User: The target is a ricin B lectin domain-containing protein from Nocardioidaceae.

Target sequence: MVTTIVTAAGLIAGFATPASAATQTYKNQATGLCLEDTTTEPRTAACAGVSTQQWIVTAWNDGTRRFQNGKTGECLHAQLGTGTGVIFLRSLPCNDSEEQSWWIKRWADGTIRFQNEAYGWCIQDPYVGGLAECDSSTNQSWY

Starting minibinder: QGRRKQPITARELLEVIEEAARRVRRRSRRSRRAQRRSREVVQQFRRYIERHGDPINQALAVQIMDLIDTIEQPPELAEQALEALYRLIAAQ

The two are predicted to dock like this:
């Protein structure tokens, strides 16, 4: 462990320590479950240190980020349901769309909220398969 | 390209670092350490660009942006995050 790769363990309060320098994990503040992708639909599950719960992050030049799953290789995607107004959280082949672009808000306690650029709604748990209007609840906050 | 998303480049990230450093200097006028470190971070990242060019590893870019987010949060964490940012960049 050299200081250059400390990946902020102990030195960067408020950050989750990644399992590797290339990935991050996200644990819901309200439910204690980790964001996971196993097929085409993301879910939350008990945190287990597995690659389906590890995310490769790209920072876009407009300040948004994209989240690619370490196991499936697919990206978090907001998909508007035809005719319903429901916005589903999916995993789809990675692209540079607004549906796969997310604003990060960091709270004072170090947790973050993911707000979709295309629709302005946020990732939540329980019921992570659907986005919700953004609020400040622990349901929308992730370590 | 103005509307197309591209991975953030080192020059674009420098602009983000410079703005964060200016905010630290305004908010922490009484901290000599914060004044010095905020300037040093910018200088170190300019040296990074001189050594490595405009492309930047995305894991590094994300780490830098996460530290900048922490710098802009409550004061008790900002100085630690600034120090961590300086060390991260200096080691590259």
């Amino acid at each position: 462990m050299v200081t250059t790769i400390v990946t902020a363990a102990g030195l960067i309060a408020g950050f989750a320590t990644p399992a590797s320098a290339a990935t991050q994990t996200y644990k819901n503040q309200a439910t204690g479950l980790c964001l996971e992708d196993t097929t085409t639909e993301p879910r939350t599950a008990a945190c287990a240190g597995v690659s389906t719960q590890q995310w490769i992050v790209t920072a876009w030049n407009d300040g948004t980020r994209r989240f690619q799953n370490g196991k499936t290789g697919e990206c978090l995607h907001a998909q508007l349901g035809t005719g319903t107004g429901v916005i589903f959280l999916r995993s789809l082949p990675c692209n540079d769309s607004e549906e796969q672009s997310w604003w990060i808000k960091r709270w004072a306690d170090g947790t973050i909220r993911f707000q979709n650029e295309a629709y302005g709604w946020c990732i939540q748990d329980p019921y992570v398969g659907g986005l919700a209007e953004c609020d400040s609840s622990t349901n929308q906050s992730w370590y | 390209q103005g509307r197309r998303k591209q991975p953030i480049t080192a020059r674009e990230l420098l602009e983000v670092i410079e703005e964060a450093a200016r905010r630290v200097r305004r908010r922490s006028r009484r901290s000599r350490r914060a004044q010095r470190r905020s300037r040093e971070v910018v200088q170190q990242f300019r040296r990074y660009i001189e050594r490595h060019g405009d492309p930047i590893n995305q894991a590094l870019a994300v780490q830098i942006m996460d530290l900048i987010d922490t710098i802009e949060q409550p004061p008790e964490l900002a100085e630690q995050a600034l120090e961590a940012l300086y060390r991260l960049i200096a080691a590259q």

Every structure and binding outcome here comes from computation rather than experiment.

The binder's loop residue Gln6 makes a backbone hydrogen bond with target Asn61. I need a binder at least as good as the starting design. Does Q6R clear that bar?

Expert: Yes, it is predicted to match it. Arg6 keeps the bond and adds contact with Asn61, to no evident benefit. The starting design remains the running best.

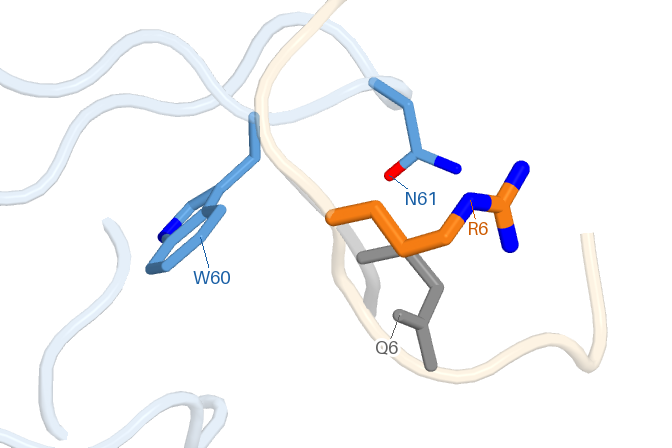
Q6R beside target Trp60 and Asn61, with the old side chain gray, the new one orange and target residues blue. The close-ups each come from a single predicted structure, whose polar contacts are dashed; only those that persist from model to model count as bonds in the text.

User: Binder Asp66, in helix 3, hydrogen-bonds to target Gln24 and forms salt bridges with target Arg65 and Arg106. Binder Arg4 grazes target Asn61, and binder Ala91 has no lasting contact. True or false: R4Q/D66Q/A91V makes a weaker binder.

Expert: True, predicted binding weakens. Gln66 only brushes its former partners, Gln4 grazes target Asp96, and Val91 stays unengaged. Losing the negative charge beside the arginines is the likeliest cause, though it is not isolated.

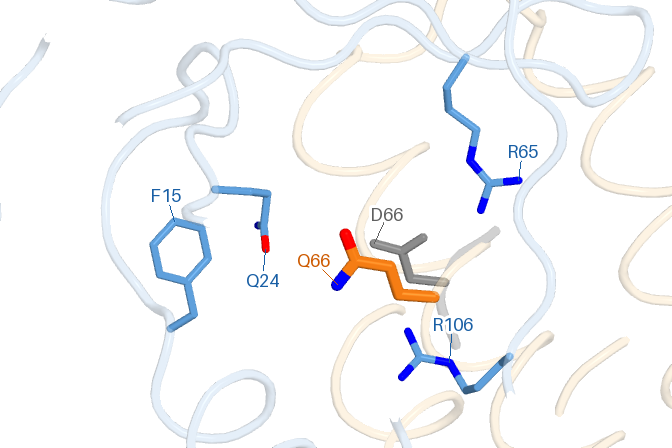
D66Q with target Gln24, Arg65 and Arg106.

User: Binder Pro7 rests on target Trp60, while Gln58, in binder helix 3, contacts target Thr58 and bonds to the backbone of target Ala59. Is complex formation favoured or disfavoured by P7K/Q58W?

Expert: Strongly disfavoured, in the prediction. The binder cannot be placed reliably, so there are no new contacts to read. Losing proline's rigidity or crowding in a tryptophan could each be responsible.

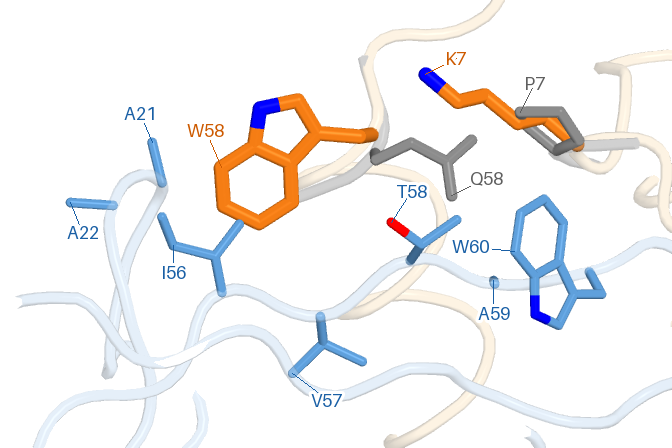
P7K/Q58W with target Thr58, Ala59 and Trp60.

User: The binder's loop residue Lys5 lies against target Trp60, Asp96 and Ser101, forms salt bridges with Asp62 and Glu117, and hydrogen-bonds to Thr64. Tell me whether K5Q affects binding.

Expert: It seems to: modelled binding weakens, and the binder shifts. Gln5 still touches Trp60 and Asp96, but offers Asp62 and Glu117 only hydrogen bonds. This acidic pocket probably prefers a positive charge.

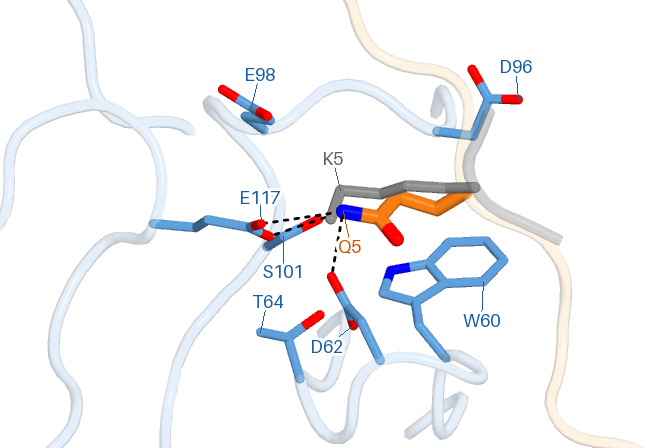
K5Q among target Trp60, Asp62, Asp96 and Glu117.

User: Back at binder Gln6 and its backbone bond to target Asn61, does Q6E weaken the interaction?

Expert: No, the predicted interaction is essentially unaffected. The binder moves but the bond survives, suggesting that this position works through its main chain.

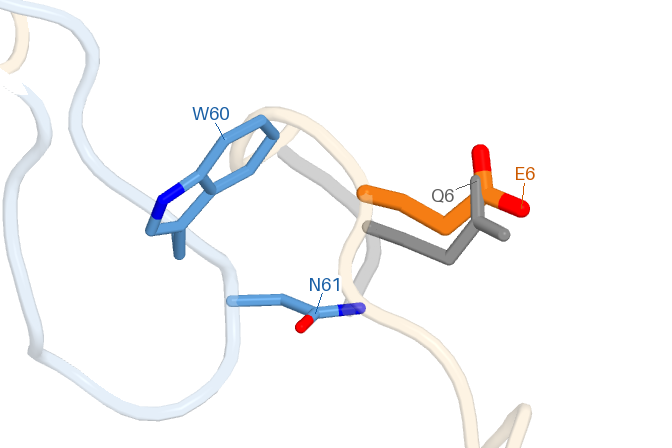
Q6E beside target Trp60 and Asn61.

User: Binder Ala84, in helix 4, has no consistent contact with the target. Should A84F be considered a downgrade?

Expert: No, it is computed to be a lateral move. Phe84 settles against target Ile5 and Phe15, but the added hydrophobic contact brings no clear gain. The starting design stays.

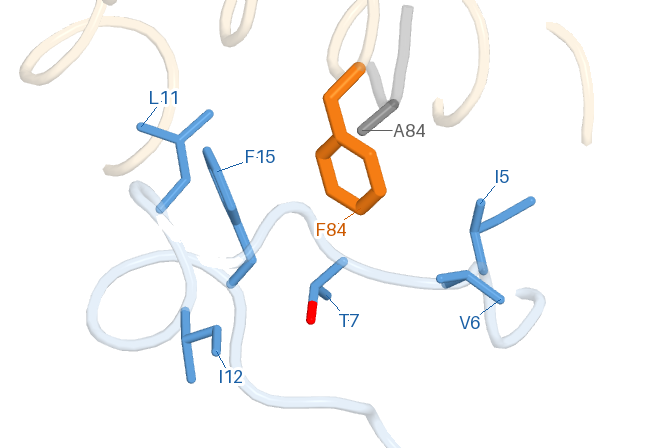
A84F with target Ile5, Val6 and Phe15.

User: The binder's loop residue Asn57 has no regular target partner, and Leu77, in its helix 4, skims target Ala108. Is N57P/L77Q at least as good as the running best?

Expert: Yes, it is predicted to surpass it and becomes the running best. The contacts do not explain why, since Pro57 stays unengaged and Gln77 still skims Ala108. Proline might stiffen the loop, or glutamine might better suit an exposed site.

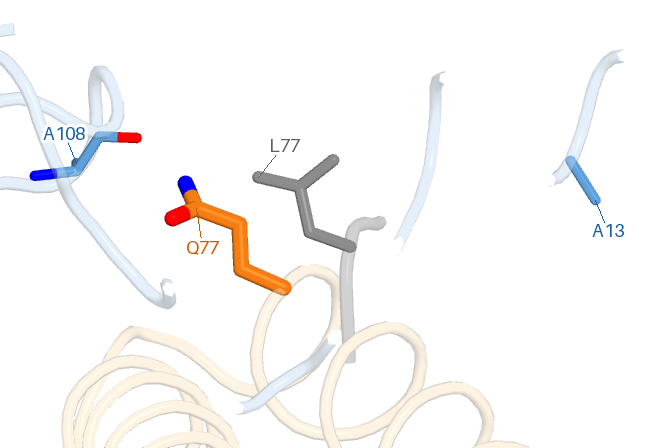
L77Q with target Ala13 and Ala108.

User: Binder Gln6 and Ile8 pair with the backbones of target Asn61 and Ala59, and Ile8 leans on both. Binder Gln73, in helix 3, bonds to the backbone of target Arg106. True or false: Q6M/I8L/Q73V weakens binding.

Expert: True, binding is expected to weaken. Met6 and Leu8 preserve the backbone pairing, but Val73 loses its hydrogen bond and rests on target Ala108. That loss is a plausible cause, although the other mutations may contribute.

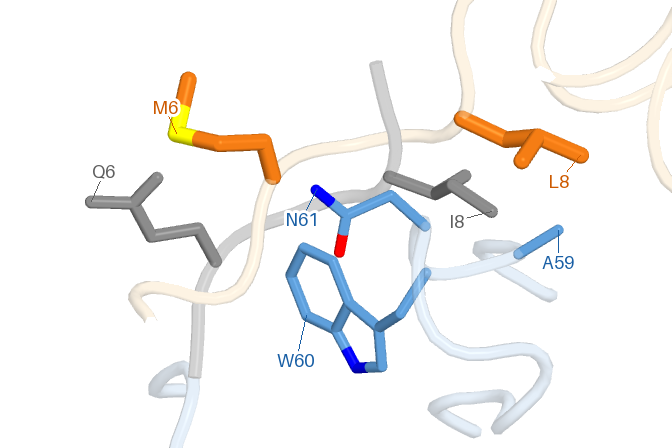
Q6M/I8L with target Ala59, Trp60 and Asn61.

User: Binder Asp66 still forms salt bridges with target Arg65 and Arg106. Does D66P favour or disfavour the complex?

Expert: The modelled complex is heavily disfavoured. Pro66 hardly reaches either arginine. It removes the charge and probably also distorts helix 3, since proline cannot donate a backbone hydrogen bond.

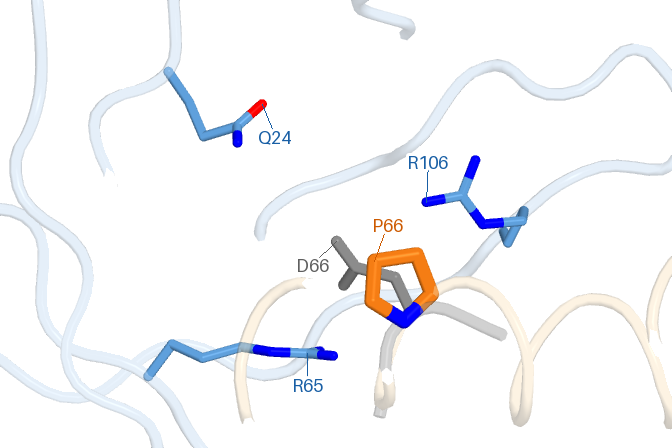
D66P with target Gln24, Arg65 and Arg106.

User: Binder Lys5 occupies the acidic pocket, and binder Thr70, in helix 3, hydrogen-bonds to target Arg106. Tell me whether K5W/T70D affects binding.

Expert: It seems to: predicted binding weakens sharply, and no dependable arrangement emerges. Given K5Q, a bulky, neutral tryptophan in the pocket is the main suspect, but Asp70 cannot be cleared.

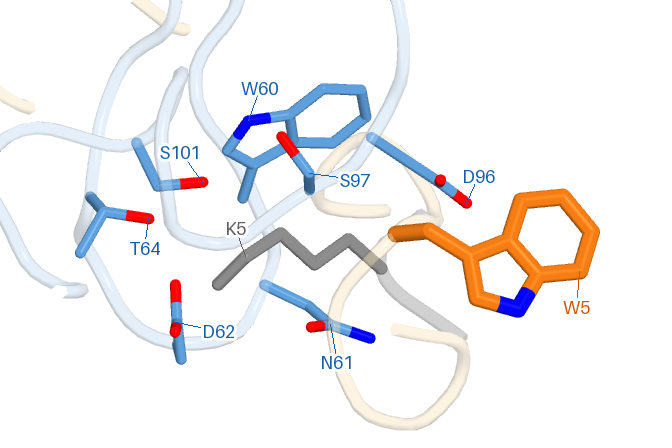
K5W among target Trp60, Asp62, Thr64 and Asp96.

User: Binder Met65, in helix 3, lies against target Gly63 and Arg65. Does M65E weaken the interaction?

Expert: No, the computed interaction tightens, and the mutation is carried forward. Glu65 forms a salt bridge with target Arg65, while binder Asp69 loses its own to that residue. An acid may suit this basic patch better than methionine, though the exchange of partners makes that explanation uncertain.

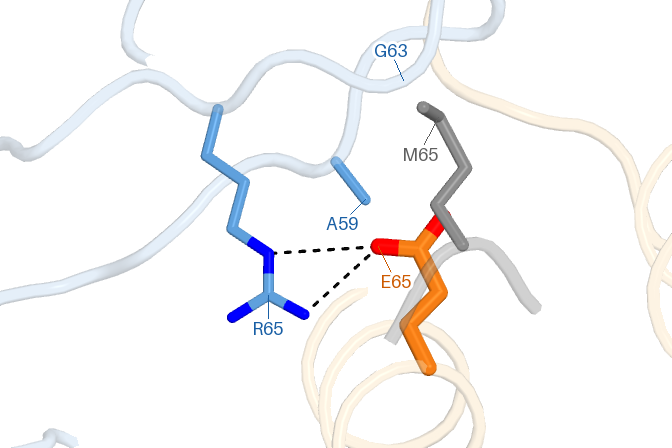
M65E with target Ala59, Gly63 and Arg65.

User: Binder Glu65 now pairs with target Arg65, while the binder's loop residues Ile56 and Pro74 lack stable contacts. Would I56V/E65A/P74N be a downgrade?

Expert: No, essentially a lateral move in the predictions, so the running best stands. The binder shifts, Ala65 gives up the salt bridge, and Asn74 bonds to the backbones of target Arg106 and Ala108. Gains and losses may cancel.

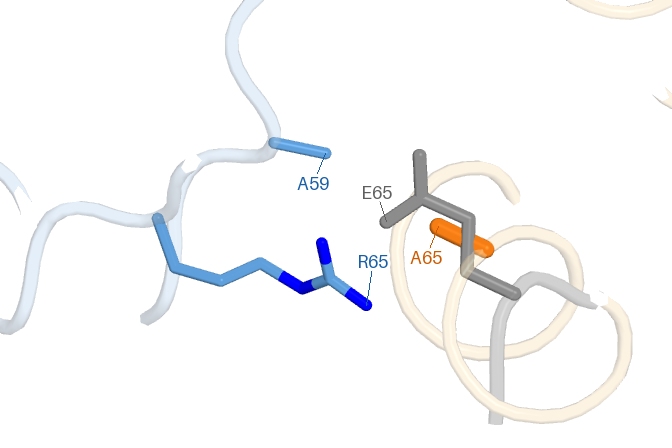
E65A with target Ala59 and Arg65.

User: Binder Glu12, in helix 1, touches and hydrogen-bonds to target Asn61, and binder Glu65 has its salt bridge. Does E12R/E65L measure up to the running best?

Expert: Yes, it is predicted to match it, without replacing it. Arg12 still touches Asn61, and Leu65 only grazes target Ala59 and Arg65. Binder Asp69 regains its bridge to Arg65, which may make an acid at binder position 65 dispensable.

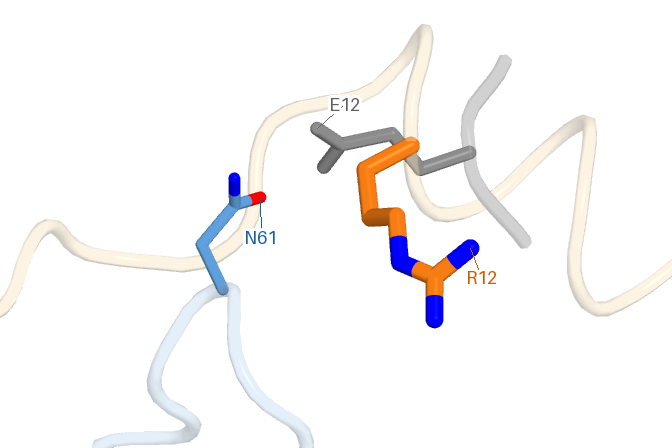
E12R beside target Asn61.

User: Binder Gln44, in helix 2, makes no persistent target contact. True or false: Q44L makes a weaker binder.

Expert: False; predicted binding barely shifts, and the mutation is not kept. Leu44 also stays off the interface. Binder Arg4 loses a salt bridge to target Asp96, apparently at little cost.

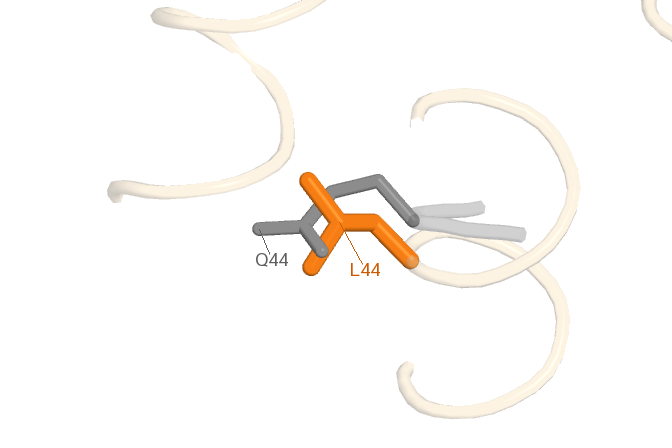
Q44L, with no target residue near enough to draw.

User: Binder Glu65 pairs with target Arg65, binder Thr70 now just brushes target Arg106, and binder Pro74 is unengaged. Is complex formation favoured or disfavoured by E65A/T70I/P74N?

Expert: Favoured, as modelled, making this the running best. Ala65 and Ile70 make only glancing contact, but the binder repositions. Asn74 bonds to the backbone of target Arg106, binder Gln73 gains a bond to that of target Ile104, and binder Asp69 recovers its bridge to target Arg65. E65A/P74N only tied when combined with I56V, so adding Ile70 or retaining Ile56 seems to matter, perhaps by influencing how the binder sits.

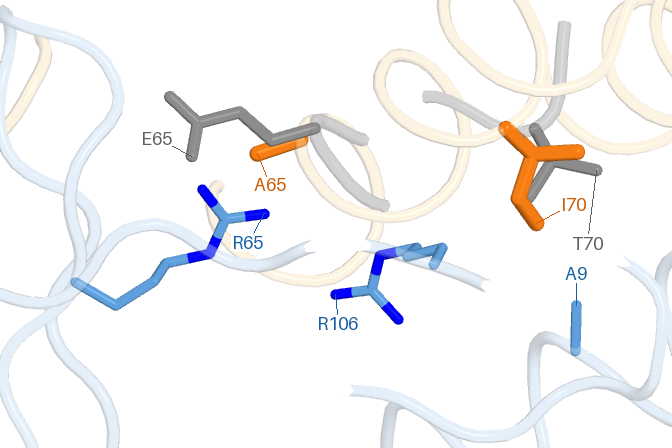
E65A/T70I near target Ala9, Arg65 and Arg106, with the old binder laid onto the new pose.

User: Binder Gln6 and Ile8 still pair with target Asn61 and Ala59, and binder Ala84 grazes target Val6. Tell me whether Q6N/I8L/A84M affects binding.

Expert: It doesn't appear to in the prediction, so the running best stays. Asn6 and Leu8 keep the backbone bonds, and Met84 meets target Phe15. Leucine's acceptability here points further toward Q73V as the problem in Q6M/I8L/Q73V.

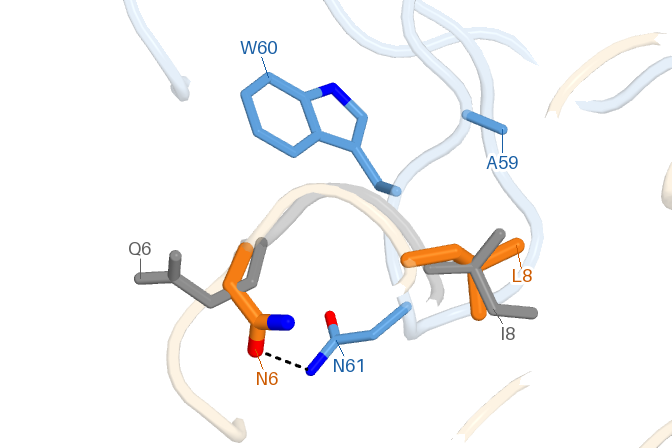
Q6N/I8L with target Ala59, Trp60 and Asn61.

User: Binder Lys5 bridges target Asp62 and Glu117, and binder Gln80, in helix 4, rests on target Ile5. Does K5R/Q80K weaken the interaction?

Expert: Yes, it weakens the predicted interaction. Arg5 keeps the salt bridges and adds hydrogen bonds, but the binder shifts and Lys80 leaves Ile5. Either arginine's bulk or that lost contact could be responsible.

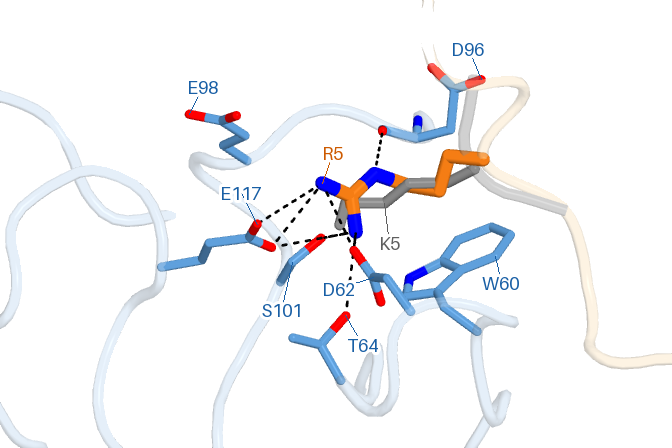
K5R among target Trp60, Asp62, Ser101 and Glu117.

User: Which design is best overall, and what does this target want?

Expert: The best carries N57P/M65A/T70I/P74N/L77Q. It is predicted to bind far better than the start, with a confidently modelled interface.

Final sequence: QGRRKQPITARELLEVIEEAARRVRRRSRRSRRAQRRSREVVQQFRRYIERHGDPIPQALAVQIADLIDIIEQNPEQAEQALEALYRLIAAQ

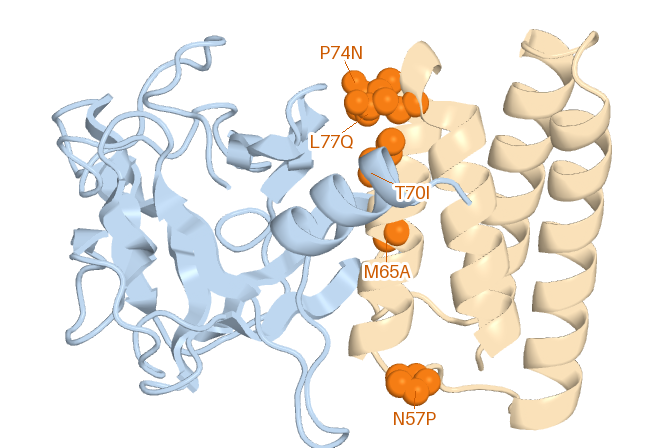
The final complex, with the target pale blue, the binder pale orange and side chains that differ from the start as orange spheres.

The predictions favour a binder loop that places Lys5 in the pocket around target Trp60, Asp62 and Glu117, with binder Pro7 against Trp60. Binder positions 6 and 8 pair with the target's backbone: position 6 accepts varied polar side chains, while isoleucine or leucine suits position 8.

In helix 3, they favour acids at 66 and 69 facing target Arg65 and Arg106, and hydrophobic Val62 against target Val57. The amides of binder Gln58, Gln73, Asn74 and Gln77 suit exposed target backbone, and binder Gln80 rests on target Ile5. Binder position 65 can be small.

They argue against removing the charge at binder position 5 or 66, or putting proline at 66. Combinations that replace binder Pro7 and Gln58, Gln73, or Gln80 also fare worse, and larger hydrophobic side chains at binder position 84 bring no evident gain.